# Fitting an antibody Fv to a fructose phosphotransferase

A surface that mixes carboxylates, exposed backbone and small hydrophobic side chains poses an awkward chemical problem: a binder must cover the nonpolar parts while replacing the water it strips from the polar ones. Here that surface belonged to protein-N(pi)-phosphohistidine--D-fructose phosphotransferase from Gammaproteobacteria. All structures and binding outcomes below were computed, not measured.

Target sequence: MKTNLNIVAVTACVTGVAHTYMAAEKLRKYCATYGHKIIVETQGVLGSEQHVDEEDIRNADVVIITSDINIAGAERFDVPCRLISISISDVMLNTEKLFRAIDKILNHPKGTRLDF

Starting Fv: VH: DVQLQESGPSLVKPSQTLSLTCSVTGDSISSKQWSWIRKFPGNRLEYMGFVTSSGTTLYNPSLKSRISITRDTSKNQYYLDLNSVTTEDTATYYCANGKLYYWGQGTLVTVSA VL: DIVLTQSPATLSVTPGNSVSLSCRASQSIRKDLHWYQQKSHESPRLLIKYASKSFSGIPSRFSGSGSGTDFTLSINSVETEDFGMYFCQQNYIALFTFGGGTKLEIK

Backbone model:
């Protein structure tokens, strides 16, 4: 497992504010364990926190969208980036799937997309 | 390209349920988010709600107790049910994808005794 | 709810002239604003997404600008096919809202 990555993530859920924050916290704990830097934008019914901009996305080694809805501001992610789309459920309950996706996508150039 | 087409009755009596169908071609509804919108006389647009790929819904609070959005993935259709209609529900009803990039042509529903 | 206020309500213009339509949000919505055109008996047509990005197939005379709370749709050299209603819509929060519209009509 690689260390010291620069990771950007967005979590979004229509009804489960707790699920959005739990997924964000799971990602932060993973990054702390492997020494990664992470910015996590959370989108909920009350608005969003910790906005991720295009510069953050361009500079990221991996970008993770974990959502069951269309995220706000999805156009930001059209810039070249390594993008993993994965469900909140998989982040919470099947995190090994995310780890394998990160390892796989790092062998590919920015612009590569993995959808689960 | 994605195409959406509304169908259903053009006249509904007060207190009845307004039921509309959106038929989608060019994409599968099972993997995406889908919306209903209406336009009142006088050109006011109201977002009614959506259904997600997992079947989760979000409804406009002004319609919460009366609205239901459901789907039938085997027919590639999703549905609007609006209960207990009044003349204030007279509008042109549109289906659209979740991003509102692609809209159906709209169907006028008149609520009248 | 996020309220979008469009002005003017009606704008009369001679074809060939340029116009600007305003949309103001009740709170910052960053760039999460779309512009639609709707002609009589037609469905809304997306013109500009995310405040300034032209949608596929839209003539270059349509452009958008702004961020935060103040947004503008500009139409350079208005053509007769451009008359109709124009709406803004926010997608900053999941419960989308629309502006009240601006009617663009021939002078």
């Amino acid at each position: 497992m690689k260390t010291n990555l620069n990771i950007v993530a967005v979590t979004a859920c229509v009804t489960g504010v707790a699920h959005t924050y739990m997924a964000a916290e799971k990602l932060r704990k993973y990054c702390a364990t492997y020494g990664h830097k992470i910015i996590v934008e959370t989108q909920g019914v009350l608005g969003s926190e910790q906005h991720v901009d295009e510069e953050d996305i361009r500079n990221a080694d991996v970008v993770i969208i974990t959502s069951d809805i269309n995220i706000a501001g999805a156009e930001r992610f059209d810039v070249p980036c390594r993008l993993i789309s994965i469900s909140i459920s998989d982040v919470m309950l099947n995190t090994e799937k995310l780890f394998r996706a990160i390892d796989k996508i790092l062998n590919h150039p920015k612009g590569t997309r993995l959808d689960f | 390209d994605v195409q959406l087409q509304e169908s259903g009755p053009s006249l509904v009596k007060p207190s009845q349920t307004l039921s509309l169908t959106c038929s989608v071609t060019g994409d599968s509804i099972s993997s995406k988010q889908w919306s209903w919108i209406r336009k009142f006389p006088g050109n006011r647009l109201e977002y009614m709600g959506f259904v997600t790929s997992s079947g989760t819904t979000l409804y406009n609070p002004s319609l919460k107790s009366r609205i239901s959005i459901t789907r039938d993935t085997s027919k590639n259709q999703y549905y609007l049910d609006l209960n207990s209609v009044t003349t204030e529900d007279t509008a042109t009803y549109y289906c659209a994808n979740g991003k509102l990039y692609y809209w159906g042509q709209g169907t006028l529903v008149t609520v009248s005794a | 709810d996020i309220v979008l206020t469009q002005s003017p309500a009606t704008l009369s213009v001679t074809p060939g002239n340029s116009v600007s339509l305003s949309c103001r949000a009740s709170q910052s919505i960053r760039k999460d604003l779309h512009w639609y055109q709707q002609k009589s008996h037609e469905s809304p047509r997306l013109l500009i997404k995310y405040a300034s990005k032209s949608f596929s197939g839209i003539p270059s005379r349509f452009s958008g600008s702004g961020s935060g709370t103040d947004f503008t749709l500009s139409i350079n050299s208005v053509e007769t096919e451009d008359f109709g209603m124009y709406f803004c819509q926010q997608n900053y929060i999941a419960l989308f809202t629309f502006g009240g519209g601006t009617k663009l009509e021939i002078k």

The prefixes H: and L: mark the binder's heavy and light chains, and unprefixed residues belong to the target. Numbering is sequential along each chain.

In the starting design, the first template, H:Phe50, H:Thr56 and H:Leu58 gathered around Val14, and H:Gln33 hydrogen-bonded to the Asn70 backbone. L:Arg30 met Ser48 and His51, L:Asp32 met Gly73, and L:Lys49, L:Tyr50 and L:Lys53 surrounded Glu75.

## The Asn70 loop and the Glu75 flank

According to the model, step 1, H:G98S with L:K53R, likely diminished binding greatly. H:Gly98 in CDR-H3 had grazed Asn70, while L:Lys53 in CDR-L2 had rested against Glu75. The variant could not be placed reliably on the target. Since arginine preserved the charge, adding a side chain to the glycine seemed the likelier cause.

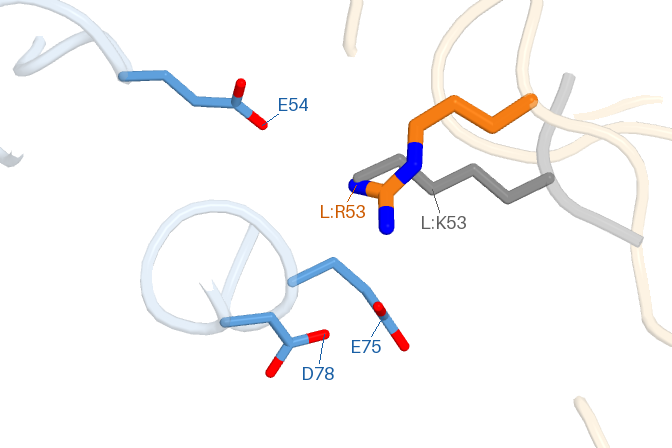
L:K53R near Glu54, Glu75 and Asp78, with the old side chain gray, the new one orange and target residues blue. In every panel, a dashed line is a polar contact in that particular model; only those that persist from model to model count as bonds in the text.

In step 2, the H:K99N and L:R30W mutations decreased the binder's predicted affinity. H:Lys99 had only brushed Asn70, but L:Arg30 in CDR-L1 had hydrogen-bonded to Ser48 and leaned on His51. No dependable complex emerged, and losing positive charge near an acidic surface may have contributed.

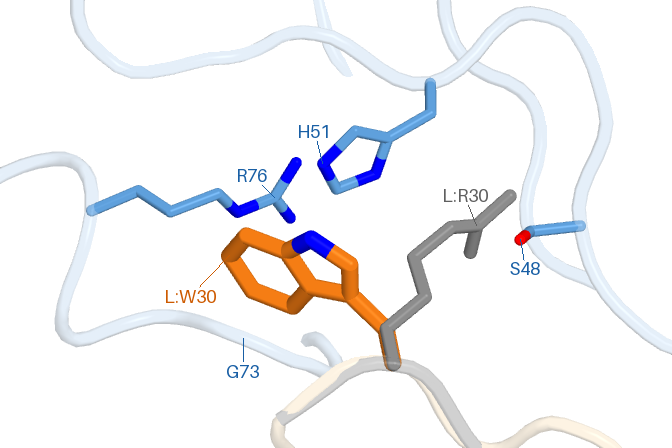
L:R30W laid onto the template's pose, with Ser48, His51, Gly73 and Arg76.

The short version for step 3, H:T52N with L:N91F: likely much worse binding. H:Thr52 in CDR-H2 had skimmed Asp68 and Ile69, and L:Asn91 in CDR-L3 had just reached Ala72. The variant's position was uncertain, and such faint contacts did not explain the loss.

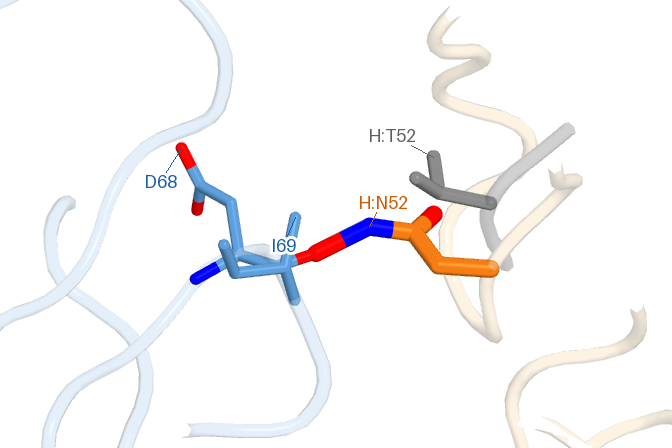
H:T52N beside Asp68 and Ile69.

Once L:D32Y and L:K49L were introduced in step 4, the Fv was predicted to bind far more loosely, with no settled orientation. L:Asp32 had hydrogen-bonded to the Gly73 backbone, and the framework residue L:Lys49 had formed a salt bridge with Glu75. Leucine cannot pair with a carboxylate, and tyrosine is much larger than aspartate, so either could have been responsible.

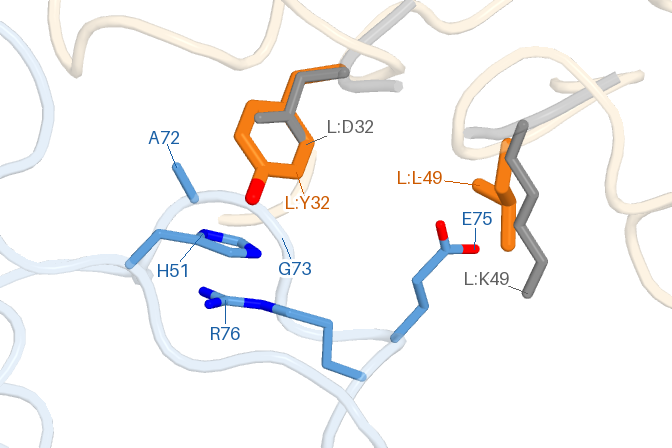
L:D32Y and L:K49L with His51, Ala72, Gly73, Glu75 and Arg76.

## Val14, Ile69 and the surrounding loops

The step 5 variant, H:F50Y with H:T56I, was expected to bind far less tightly than the template. Both original CDR-H2 residues had lain against Val14, and the phenylalanine also covered Ile69. A hydroxyl may have been costly to bury there, although no trustworthy structure was available to check this.

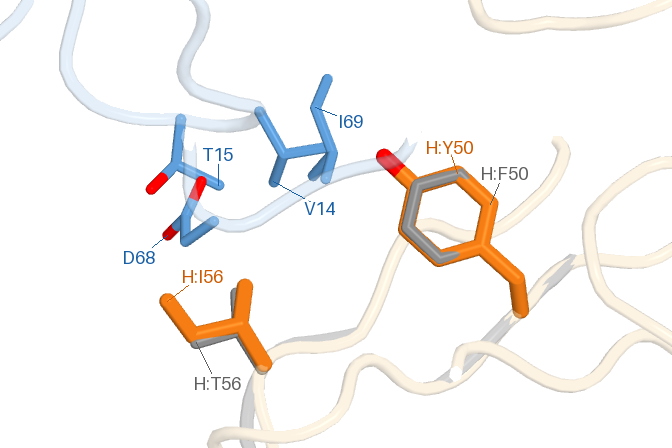
H:F50Y and H:T56I overlaid on the template's pose, with Val14, Thr15, Asp68 and Ile69.

By the model's account, H:G98V, L:D32L and L:Y92L in step 6 likely weakened binding severely. H:Gly98 had lightly touched Asn70, as L:Tyr92 had Ser48 and Ala72. The new contacts were undetermined, but a leucine side chain could not have reproduced the hydrogen bond between L:Asp32 and Gly73.

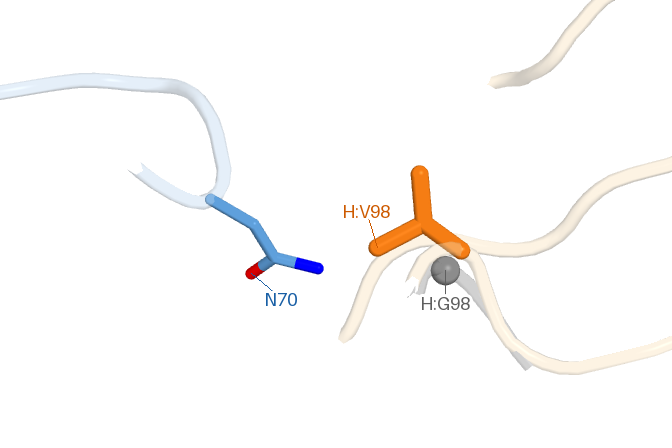
H:G98V near Asn70, laid onto the template's pose.

In step 7, the H:Q33R and H:T52S mutations sharply decreased computed affinity and left the binding mode unclear. H:Gln33 in CDR-H1 had nestled against Asn70 and bonded to its backbone, whereas H:Thr52 had made only glancing contact. The longer, charged arginine may have been unable to keep the glutamine's geometry.

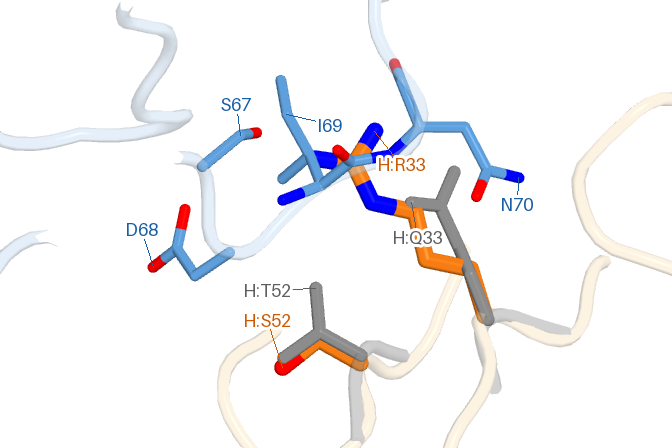
H:Q33R and H:T52S on the template's pose, with Ser67, Asp68, Ile69 and Asn70.

For H:T57D, H:G98L and L:D32Y in step 8, the forecast was simple: much worse binding. H:Thr57 and H:Gly98 had sat at the fringes of Val14 and Asn70, respectively, and L:Asp32 had engaged Gly73. Extra bulk at the latter two binder positions was a plausible problem, but the variant had no credible placement to inspect.

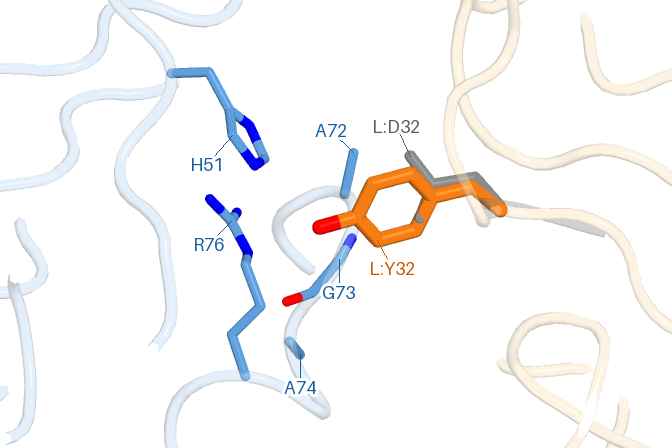
L:D32Y on the template's pose, with His51, Ala72, Gly73, Ala74 and Arg76.

With H:T52L, H:L58F and L:I93R in place in step 9, the modelled Fv bound far more loosely. H:Leu58 had pressed on Val14, while H:Thr52 had skirted Asp68 and Ile69, and L:Ile93 had scarcely reached Gly47. Every replacement was larger, so crowding may explain why no stable arrangement was found.

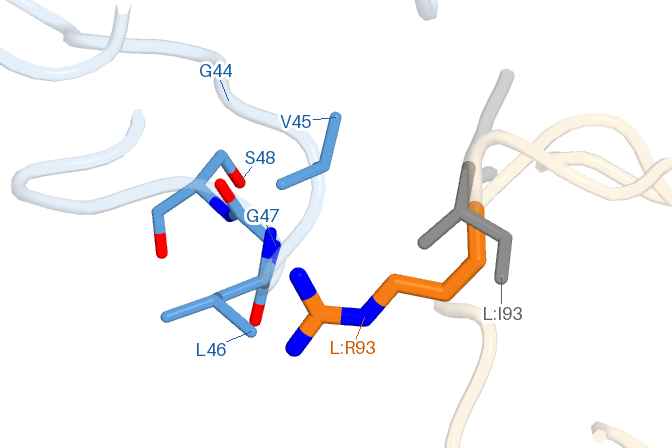
L:I93R on the template's pose, beside the stretch from Gly44 to Ser48.

The step 10 variant, H:G98A with L:Y92H, was predicted to hold the target far less tightly than the template. Marginal contacts with Asn70, Ser48 and Ala72 gave way to an ill-defined complex. Alanine adds only a methyl group, hinting that H:Gly98 mattered for its size or backbone freedom, though histidine could also have been at fault.

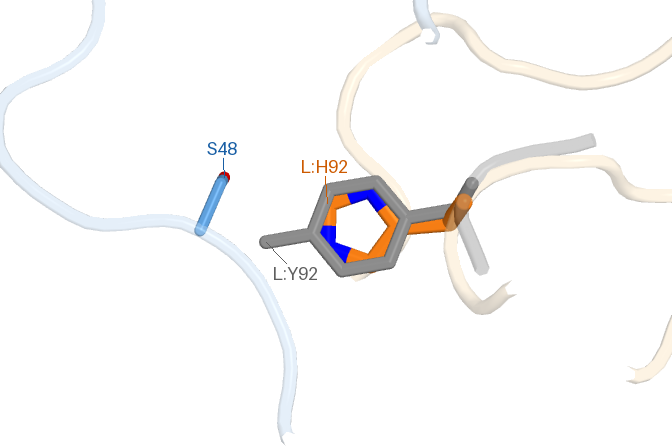
L:Y92H near Ser48, overlaid on the template's pose.

The model indicated that H:G98S with L:Y50W, step 11, likely diminished binding greatly. L:Tyr50 had lain across Gly73 and Glu75, and where the larger indole would sit remained unresolved. Its effect could not be separated from another loss of the glycine near Asn70. The starting design was still the template.

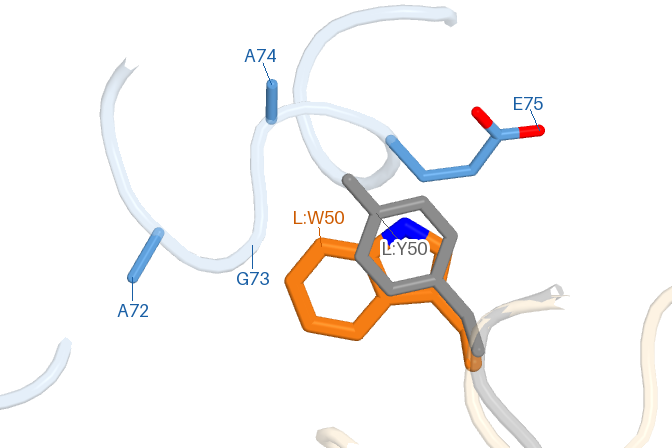
L:Y50W on the template's pose, with Ala72, Gly73, Ala74 and Glu75.

## CDR-H2 and Asp68

In step 12, the H:T52S and H:K99R mutations increased predicted affinity, and the variant became the template. H:Ser52 kept the threonine's light contact with Asp68 and Ile69 and also brushed Val14, while H:Arg99 settled more fully against Asn70 than lysine had. Nearby, H:Ser53 gained hydrogen bonds to the Asp68 backbone, and H:Ser54 also bonded to Asp68. Removing a methyl group may have let CDR-H2 approach more closely, although neither mutation was tested alone.

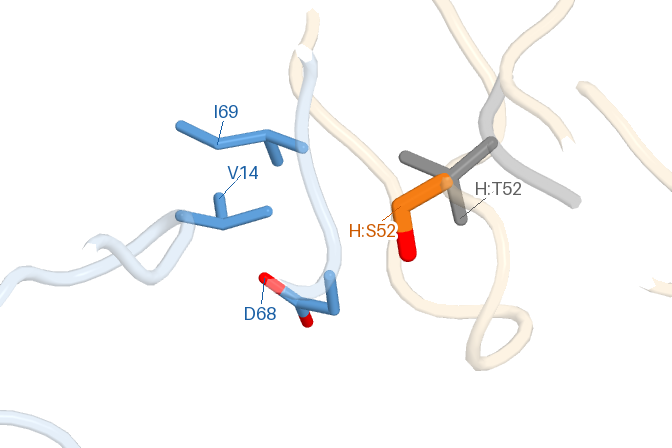
H:T52S with Val14, Asp68 and Ile69.

The short version for step 13, H:S53Q, H:R99K and L:K53R: likely better binding. H:Gln53 kept the backbone-to-backbone bond with Asp68 and exchanged the serine's side-chain bond for packing. The restored H:Lys99 stayed against Asn70, suggesting that arginine was dispensable there. L:Arg53 still touched Glu75, but formed its salt bridge with Asp78 where lysine had paired with Glu75, perhaps owing to its longer reach.

H:Ser52 and the H:Ser54 backbone also gained hydrogen bonds to Asp68, although H:Ser54 lost its packing there and L:Asp32 came close to the like-charged Glu75. All three mutations passed into the new template.

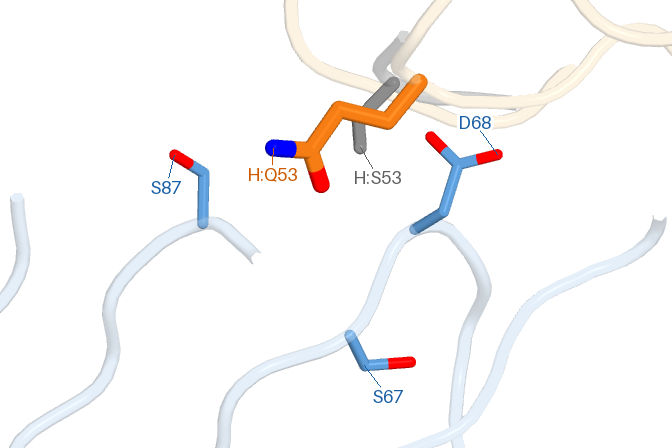
H:S53Q with Ser67, Asp68 and Ser87.

Once H:Q53S, L:R30W and L:F96Y were made in step 14, the Fv was predicted to bind far more loosely. H:Ser53 regained its side-chain bond to the Asp68 backbone, L:Trp30 lay against His51 as arginine had, and L:Tyr96 grazed Asn70 where phenylalanine had made no steady contact. H:Ser54 lost its backbone bond to Asp68, while H:Gln33 gained a bond to Asn70. These modest exchanges did not account for so large a drop, and the template stayed unchanged.

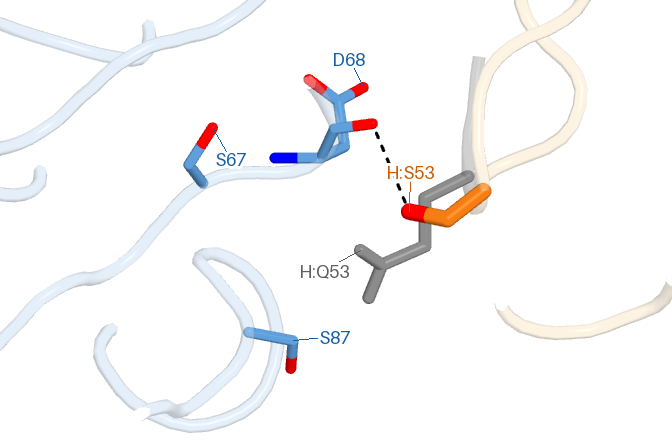
H:Q53S with Ser67, Asp68 and Ser87.

The step 15 variant, H:S52D with L:A94S, was expected to bind much less tightly than the template. H:Ser52 had hydrogen-bonded to Asp68, and L:Ala94 had hardly touched Ile69. No reliable complex resulted, but setting one carboxylate beside another suggested repulsion.

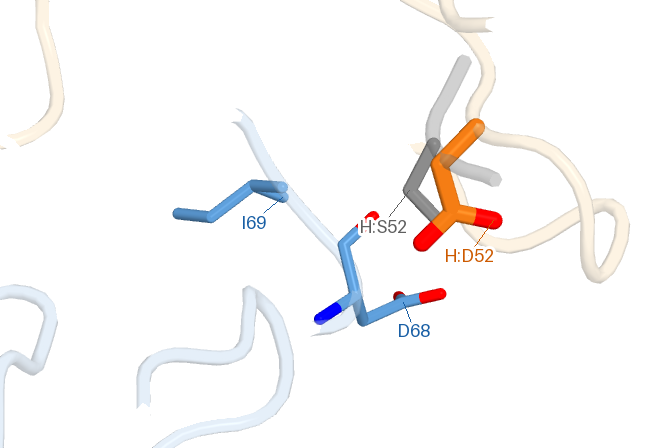
H:S52D on the template's pose, with Asp68 and Ile69.

## From CDR-H2 to the acidic helices

Judging by the model, H:F50E, H:T57Y and L:Y50D in step 16 likely reduced binding drastically. H:Phe50 had covered Val14 and Ile69, H:Thr57 had bordered Val14, and L:Tyr50 had rested on Glu75. The variant's placement was doubtful, plausibly because one new carboxylate faced a hydrophobic patch and the other an acidic one.

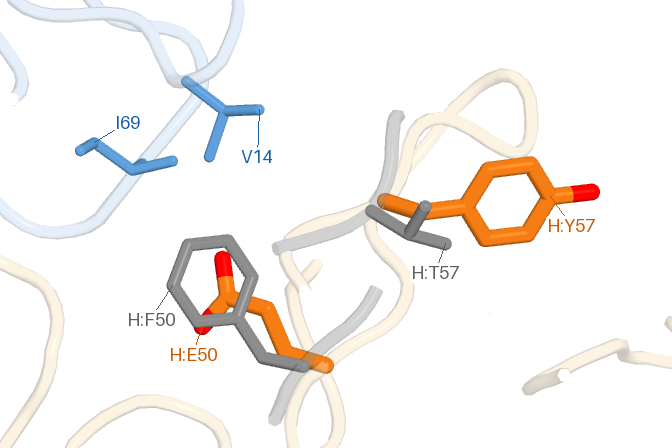
H:F50E and H:T57Y on the template's pose, with Val14 and Ile69.

In step 17, the H:Q53L and H:G98T mutations greatly decreased computed affinity, leaving no well-defined interface. Leucine could in principle have kept the glutamine's backbone bond, but offered a purely nonpolar side chain to Asp68. Threonine put a branched side chain in place of the glycine near Asn70. Either might have spoiled the fit.

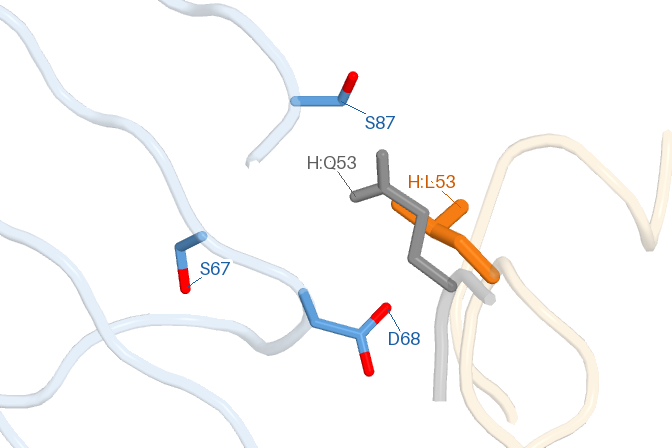
H:Q53L on the template's pose, with Ser67, Asp68 and Ser87.

With H:T56L and L:Y50R introduced in step 18, the Fv was predicted to bind more tightly than the step 13 template, and both were kept. H:Thr56 had lain against Thr15, whereas leucine reached Val14 and Asp68. L:Arg50 retained the tyrosine's contact with Glu75, extended to Arg76 and formed a salt bridge with Glu54. That attraction may have outweighed the nearby positive charge of Arg76, though the credit could not be divided between the mutations.

CDR-H2 also rearranged its contacts. H:Ser52 shifted its hydrogen bond to the Asp68 backbone and met Ile69, H:Ser54 bonded to the same backbone, and H:Gln53 lost its backbone pairing.

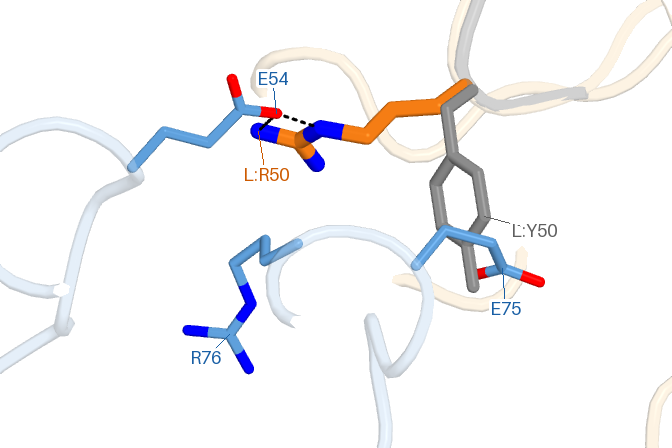
L:Y50R with Glu54, Glu75 and Arg76, the old binder laid onto the new pose.

## The whole interface

The best design came from step 18 and was predicted to bind far better than the start. It carried H:T52S, H:S53Q, H:T56L, L:Y50R and L:K53R.

Final Fv: VH: DVQLQESGPSLVKPSQTLSLTCSVTGDSISSKQWSWIRKFPGNRLEYMGFVSQSGLTLYNPSLKSRISITRDTSKNQYYLDLNSVTTEDTATYYCANGKLYYWGQGTLVTVSA VL: DIVLTQSPATLSVTPGNSVSLSCRASQSIRKDLHWYQQKSHESPRLLIKRASRSFSGIPSRFSGSGSGTDFTLSINSVETEDFGMYFCQQNYIALFTFGGGTKLEIK

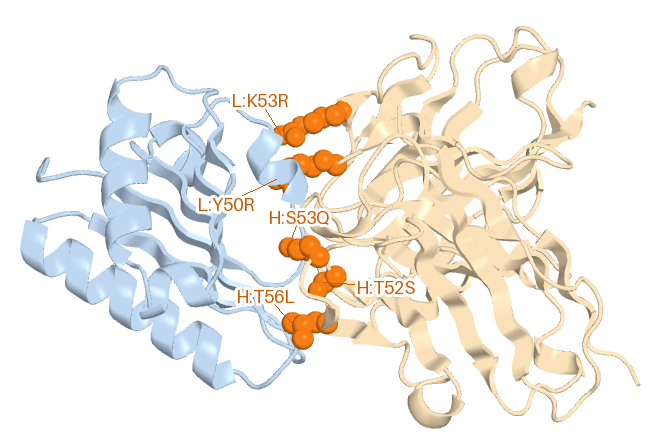
The final complex, with the target pale blue, the binder pale orange and side chains that differ from the start as orange spheres.

The predictions favored positive side chains opposite the acidic helices: L:Arg50 paired with Glu54, L:Arg53 with Glu54 and Asp78, and L:Lys49 with Asp78. Neutral polar groups completed that region, with H:Tyr101 and L:Asn91 hydrogen-bonding to Glu75. Along the Asp68 to Asn70 loop, the favored partners were the small hydroxyl side chains of H:Ser52 and H:Ser54 and the amide of H:Gln33, all bonding to backbone. Val14 and Ile69 were best served by nonpolar cover from H:Phe50, H:Leu56 and H:Leu58, with H:Gln53 alongside.

The predictions disfavored new carboxylates facing acidic or hydrophobic patches, and larger replacements for H:Ser52. Every variant that replaced H:Gly98, L:Asp32 or L:Arg30 also fared worse. Because mutations always came in groups, these remained inferences, with the most repeated warning being against any side chain at H:Gly98.